# Fitting a minibinder to an Apple domain-containing protein

A phenylalanine sits on one of the target's helices, in a largely hydrophobic patch bordered by loops. The target is an Apple domain-containing protein from Littorina saxatilis, and the sequence shown may be just one domain of it.

Target: MGLTTTVMLLLVVTIAHAWSSKQVCRRNAWLEKPCAAPEDCKVKMSECFKGRCLCTPGFYYSIRSNTCVTQCSPSDLSDSYLTYLDSFLHSSLAYYEQESELTADSLQNCSALCLSQQLCHSFGFLTGIGLHACLMFDVIAADVIPTRFSRVFSETFSHVGVQATSTFYQRKCA

Starting binder: NEEREEYKRGLERVRRKIKKKGSITPIDAQVVVIISYIIMIANGLEDNEKVLEAHKKLLENPSLDTLDELIDEAIEALN

The two are predicted to dock like this:
Amino acid sequence: MGLTTTVMLLLVVTIAHAWSSKQVCRRNAWLEKPCAAPEDCKVKMSECFKGRCLCTPGFYYSIRSNTCVTQCSPSDLSDSYLTYLDSFLHSSLAYYEQESELTADSLQNCSALCLSQQLCHSFGFLTGIGLHACLMFDVIAADVIPTRFSRVFSETFSHVGVQATSTFYQRKCA
Amino acid sequence: NEEREEYKRGLERVRRKIKKKGSITPIDAQVVVIISYIIMIANGLEDNEKVLEAHKKLLENPSLDTLDELIDEAIEALN
Repeated sequence: MGLTTTVMLLLVVTIAHAWSSKQVCRRNAWLEKPCAAPEDCKVKMSECFKGRCLCTPGFYYSIRSNTCVTQCSPSDLSDSYLTYLDSFLHSSLAYYEQESELTADSLQNCSALCLSQQLCHSFGFLTGIGLHACLMFDVIAADVIPTRFSRVFSETFSHVGVQATSTFYQRKCA
Repeated sequence: NEEREEYKRGLERVRRKIKKKGSITPIDAQVVVIISYIIMIANGLEDNEKVLEAHKKLLENPSLDTLDELIDEAIEALN
């Protein structure tokens, strides 16, 4: 009786540890998890960017498959975004012709405006003292020459007398 | 160069959107300067003195005239 009860308790604890370990491993394999080193990001074609795993610029994140992919059907564009801090897309298509806004009330309004437009795949949001700007794109970095995606820091704009931060948002693929 | 022509069209779109509003605010001026400067960097023209001066004029005196001066200088620099 004592050996049977002890074995049952050990099995339960062992099973619980296996469950806990497995759940942690699966969560650590999801994109957008915290990271400290490149090896923490297990999704193929992902990288550790400012403490979070993100797809390498040029790839959509497929939520369903948990992978970085080169293509996303327009009907599969989701209502959520990957966020790339201190980044700016240098695309000539940066000004999605009819619907880009030079100024916006908030990040939330810029995000909602992009979601409301069939051709909006991504946007840049510029913030500074008294400054909010929404620059919408009908591409992500994958649809342009790689040299047109760059990271921009607030020091870059100070050379022309503007204090601003640029953040790039691209829609995930469902 | 088709890339530069696309950047020129981008600058014309910025001008058109501001002119449709009928005026330019200090905030609008900052946005236009950021966009212009990023376009200049992308083309290796970030040190163009005429464009840099036009940036300063627009920031100091936001107006449709100083907007036109900046857009014209940036487009010329892209030629």

All structures and binding effects here are computed, not measured. Each candidate adds mutations to the template, meaning the best design so far, and is compared with it. The binder has three helices and 79 residues, and every residue numbered above 79 belongs to the target, including that phenylalanine, Phe157.

## Helix 2 and its neighbours

Problem: Is predicted binding worse or better with R16F/L59F?

Solution: Far worse. In the template, Arg16 on helix 1 grazes the target's Glu97, and Leu59 on helix 3 rests against Val162. The candidate cannot be placed reliably on the target, so its contacts are unknown and neither phenylalanine can be singled out.

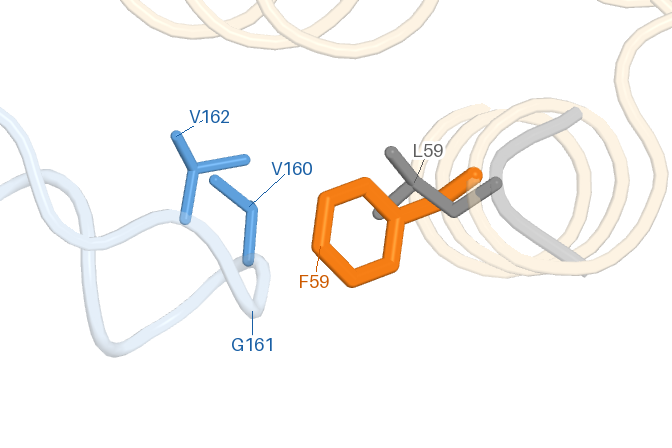
L59F, laid onto the earlier design's pose near Val160, Gly161 and Val162, with the old side chain gray, the new one orange and target residues blue. These views use one predicted model apiece and draw its polar contacts as dashes; the text follows the consensus of the predictions, so the two can differ.

Problem: Could Q30G cost the binder some of its predicted grip?

Solution: Yes, a great deal. Gln30 on helix 2 lies against the target's Val162, and with glycine the binding pose becomes uncertain. Glycine removes that contact and may also destabilize the helix.

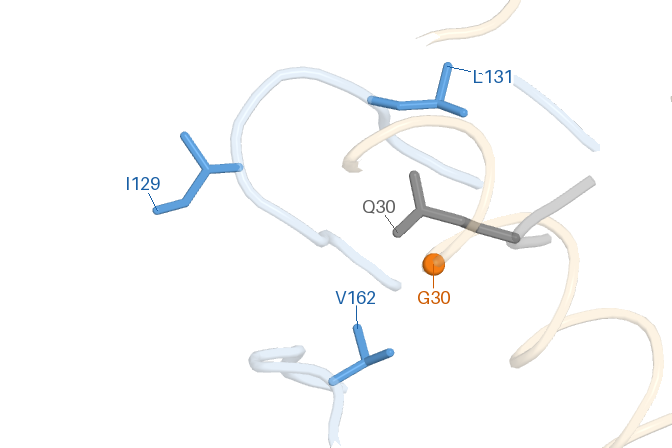
Q30G with the target's Ile129, Leu131 and Val162.

Problem: Does K20R/I38G give the target a stronger predicted partner?

Solution: Yes, and it becomes the template. Position 20 on helix 1 has no lasting target contact either way. Ile38 on helix 2 packs against Phe88, His90 and Phe157, whereas glycine only brushes the latter two. Meanwhile Ile34 reaches Phe153, Tyr37 reaches Phe157 and Tyr7 reaches Ser91, though Lys17 and Leu59 lose contacts. Less bulk may let helix 2 settle differently, but the two mutations are not tested apart.

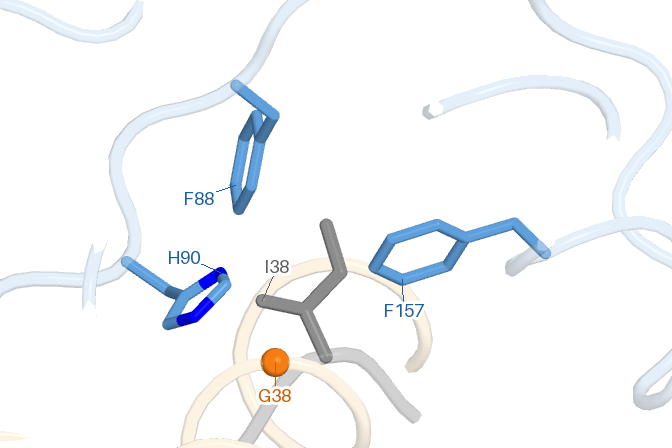
I38G with the target's Phe88, His90 and Phe157.

Problem: Does V14A raise or lower predicted binding?

Solution: It lowers it. Neither valine nor alanine at this helix 1 position touches the target consistently, so the contacts do not explain the loss.

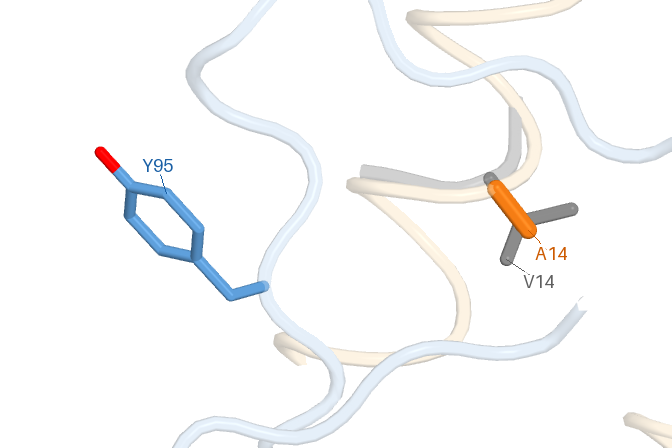
V14A with the target's Tyr95.

Problem: Could V31L loosen the modelled grip?

Solution: No, the grip tightens, and Leu31 is carried forward. Valine on helix 2 meets the target's Leu102 and Leu126, while leucine meets Ala133 instead, and Gln30 gains contact with Ile129. The longer side chain may fill this hydrophobic area better.

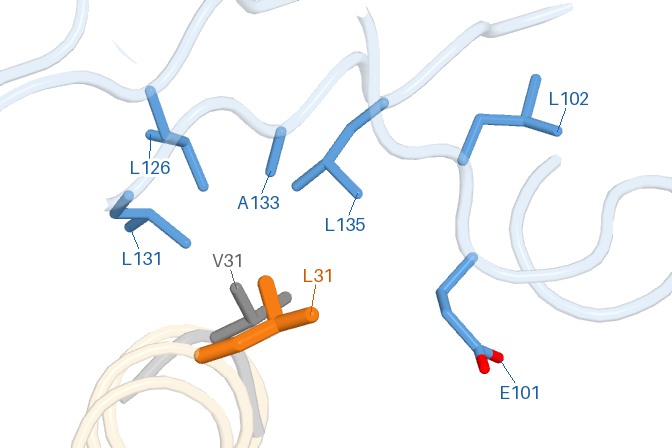
V31L with the target's Leu102, Leu126, Ala133 and Leu135.

Problem: Is Y37M expected to make a stronger partner?

Solution: No, a much weaker one. Tyr37 on helix 2 covers the target's Thr156, Phe157 and Val160. Methionine keeps only Phe157, and the binder's Ile41 loses its own contact with that ring. A broad aromatic side chain seems to suit this surface better than a flexible one.

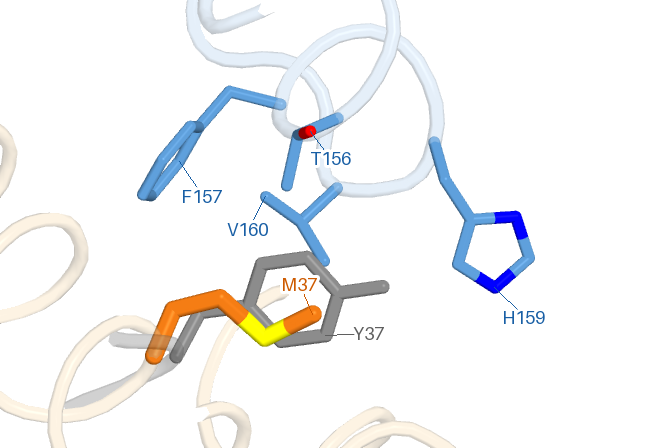
Y37M with the target's Thr156, Phe157, His159 and Val160.

## The loops around the site

Problem: Is predicted binding worse or better with E6W/R13K?

Solution: Neither; it is about the same, and the template stays. On helix 1, Glu6 skims the target's Leu93 and Arg13 forms a salt bridge with Glu97. Neither replacement makes a steady contact, which suggests that the bridge contributes little, unless the mutations offset each other.

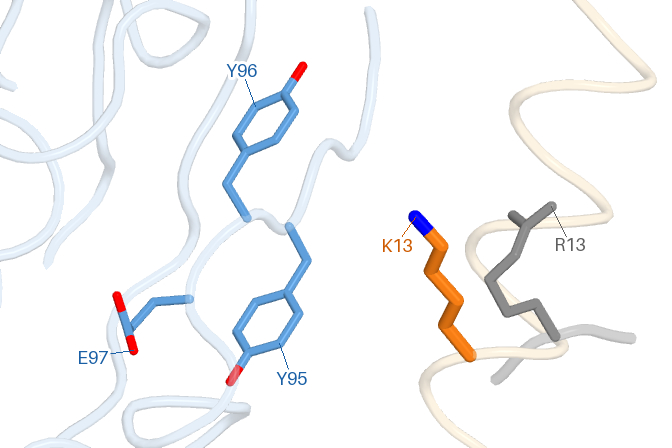
R13K with the target's Tyr95, Tyr96 and Glu97.

Problem: Could I27Y weaken the binder's predicted hold?

Solution: Yes, the hold weakens. Ile27 on helix 2 lies against the target's Gly130 and Leu131, whereas tyrosine shifts to Ile129 and Gly130. The large ring may fit this loop poorly, giving up Leu131.

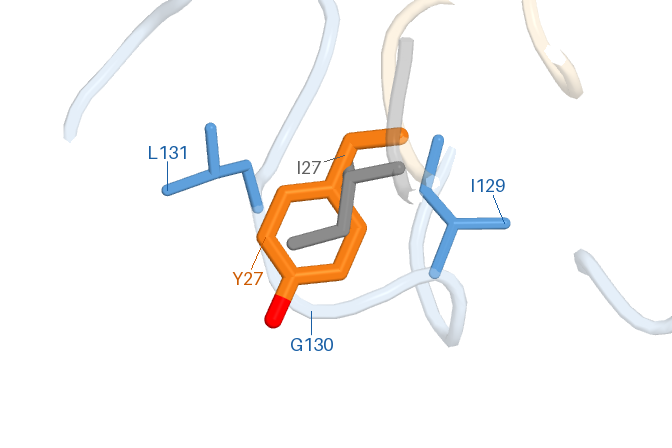
I27Y with the target's Ile129, Gly130 and Leu131.

Problem: Does R13F/A42R make a stronger predicted partner?

Solution: No, a far weaker one. Phe13 trades the Glu97 salt bridge for packing against Tyr96. On helix 2, Ala42 hardly touches the target's Arg148, but arginine presses against Thr147 and Arg148, bringing positive charges together. The Gln30–Ile129 and Ile41–Phe157 contacts also vanish. Repulsion is a plausible cause, though neither mutation is isolated.

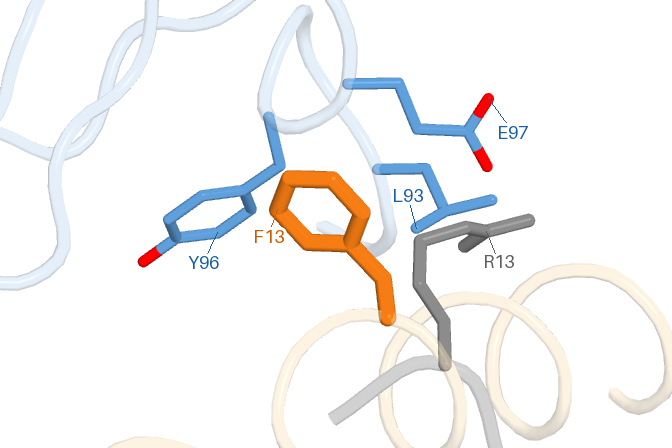
R13F with the target's Leu93, Tyr96 and Glu97.

Problem: Does predicted binding improve or decline with Q30N?

Solution: It declines. In this template, Gln30 packs against the target's Ile129 and hydrogen-bonds to the Gln163 backbone. Asparagine only grazes Gly161, Val162 and Gln163, and Ile41 loses Phe157. The same amide on a chain one carbon shorter apparently cannot reach.

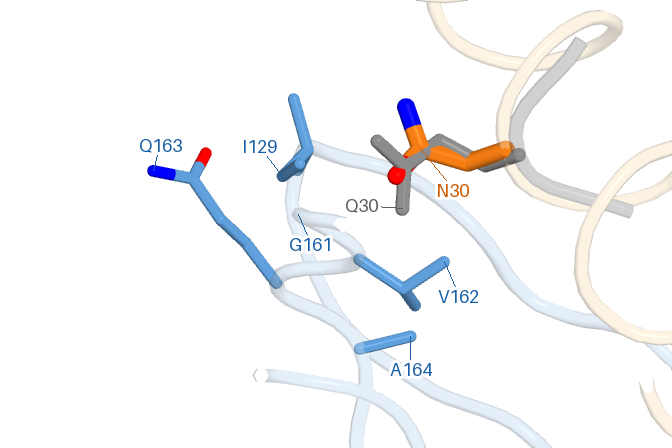
Q30N with the target's Ile129, Gly161, Val162 and Gln163.

Problem: Could R13Y cost some predicted grip?

Solution: No, the grip tightens, making this the new template. In place of the Glu97 salt bridge, Tyr13 packs against the target's Tyr96 and Leu102 and hydrogen-bonds to the Ser100 backbone. Tyr7 and Gln30 also regain contacts. A ring with a polar tip seems well matched to a loop offering both hydrophobic surface and free backbone groups.

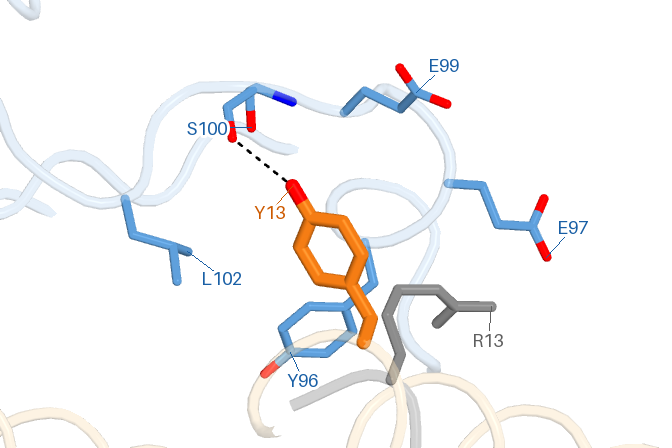
R13Y with the target's Tyr96, Glu97, Ser100 and Leu102.

Problem: Does Y13M give the target a stronger predicted partner?

Solution: No, a weaker one. Methionine keeps Tyr96 but loses Leu102 and the Ser100 hydrogen bond. The binder's Lys17 picks up that backbone, but Gln30 loses its hold on Ile129, Gly161 and Val162. Hydrophobicity alone appears not to replace tyrosine.

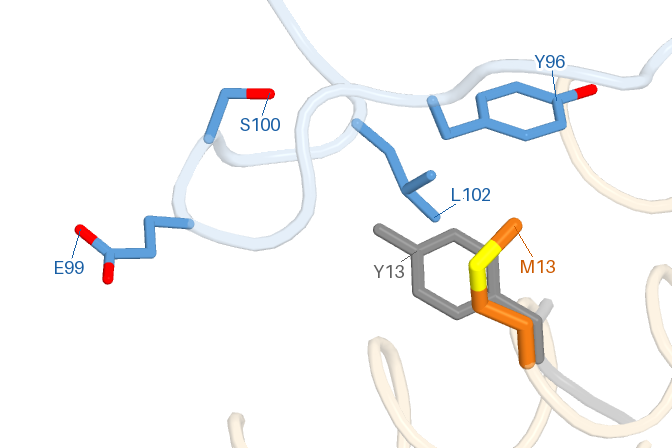
Y13M with the target's Tyr96, Ser100 and Leu102.

Problem: Is predicted binding worse or better with I27E?

Solution: About the same, so Ile27 stays. Glutamate lies against the target's Gly130 and Leu131 just as isoleucine does. Elsewhere, Gln30 loses its backbone hydrogen bonds, while Gly38 gains one to His90 and Val33 meets Val160. Set beside I27Y, this suggests that shape matters more than charge here.

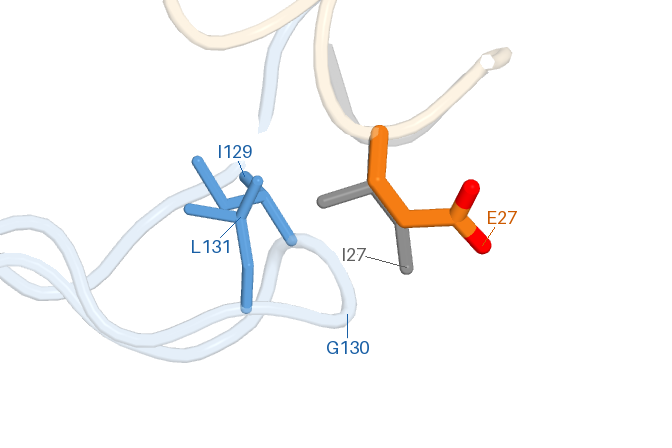
I27E with the target's Ile129, Gly130 and Leu131.

Problem: Could K17Y loosen the computed grip?

Solution: No, it tightens, and Tyr17 joins the template. Lys17 on helix 1 forms a salt bridge with the target's Glu101 and touches Leu102. Tyrosine hydrogen-bonds to Glu101 and packs against both residues, although Leu31 loses Ala133. The ring probably adds buried surface while preserving a polar link.

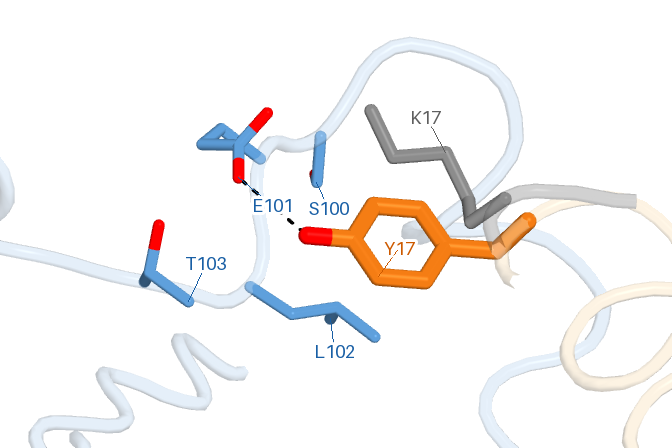
K17Y with the target's Ser100, Glu101, Leu102 and Thr103.

## From Val162 across to Arg148

Problem: Is Q30W expected to make a stronger partner?

Solution: No, a far weaker one. Gln30 packs against the target's Ile129 and Val162 and hydrogen-bonds to the Gly161 and Gln163 backbone. Tryptophan spreads over Leu126 through Ile129, Val162 and Ala164, but forfeits those bonds, and Tyr13, Ile27 and Leu59 lose contacts. Together with the glycine and asparagine results, this suggests a need for glutamine's particular reach and amide.

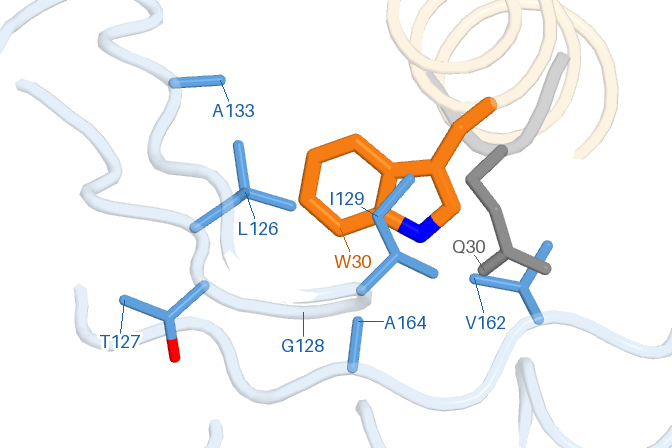
Q30W with the target's Leu126, Ile129, Val162 and Ala164.

Problem: Is predicted binding worse or better with D28E?

Solution: Far worse. Neither acid at this helix 2 position contacts the target steadily. The Gln30–Gly161 hydrogen bond and Tyr13–Glu97 packing disappear while Ala42 and Leu59 gain contacts, but these shifts do not readily explain so large a loss.

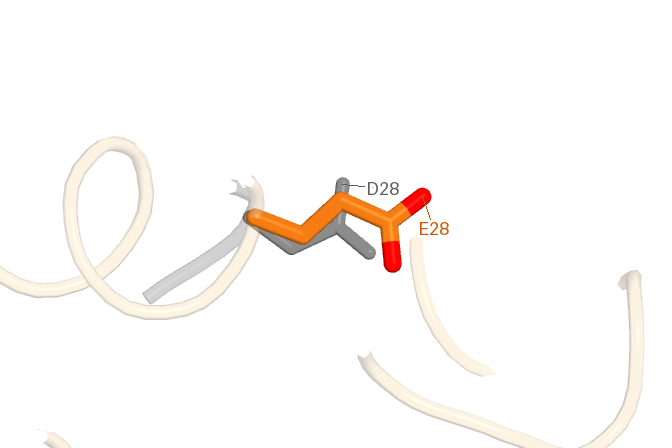
D28E, with no target residue close enough to be drawn.

Problem: Could E3Y cost the binder some predicted grip?

Solution: No, the grip stays about as before, and Glu3 is retained. On helix 1, its salt bridge with the target's Arg148 gives way to tyrosine packing against the same residue. Tyr13 moves from Glu97 to Glu99, which also pairs with Arg16. Either way of meeting Arg148 seems acceptable.

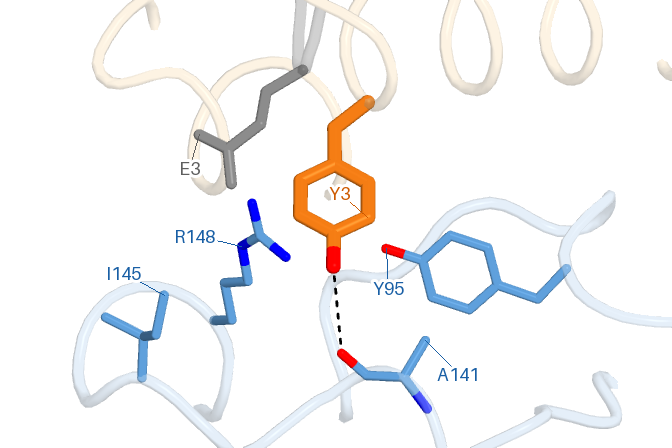
E3Y with the target's Tyr95, Ile145 and Arg148.

## What the target wants

The best design is the K17Y candidate, carrying R13Y/K17Y/K20R/V31L/I38G. It is predicted to bind far better than the starting design, with a confidently modelled interface.

Final binder: NEEREEYKRGLEYVRRYIKRKGSITPIDAQLVVIISYGIMIANGLEDNEKVLEAHKKLLENPSLDTLDELIDEAIEALN

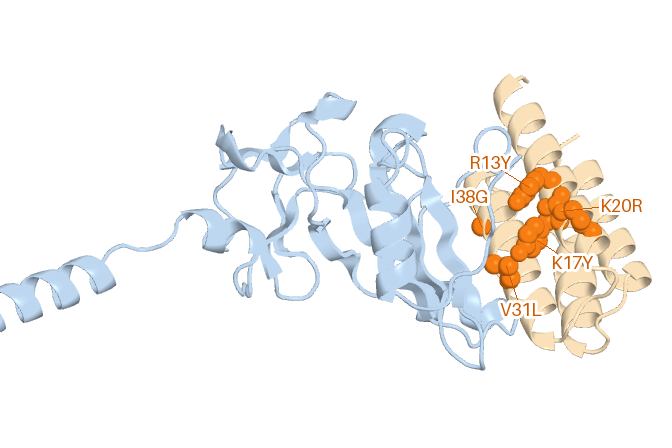
The whole final complex, with the target pale blue, the binder pale orange and side chains that differ from the start as orange spheres.

The predictions favor a hydrophobic face on helix 2, with Ile34, Tyr37 and Ile41 gathered around the target's Phe157. Position 37 prefers its aromatic ring to methionine, and position 31 prefers leucine to valine. Gly38 suits this face, although it arrives only together with Arg20. Position 30 favors glutamine, which reaches the Gly161 and Gln163 backbone.

On helix 1, the predictions favor tyrosines at 13 and 17, combining packing on the target's Leu102 with hydrogen bonds to Ser100 and Glu101. Tyr7 meets the His90–Ser92 stretch and Arg148. Position 3 accepts glutamate or tyrosine, and position 27 isoleucine or glutamate.

They argue against shrinking or enlarging Gln30, a bulky ring at 27 and, less certainly, a positive charge beside the target's Arg148. They also favor keeping Val14 and Asp28, where small changes weaken predicted binding even without steady target contact.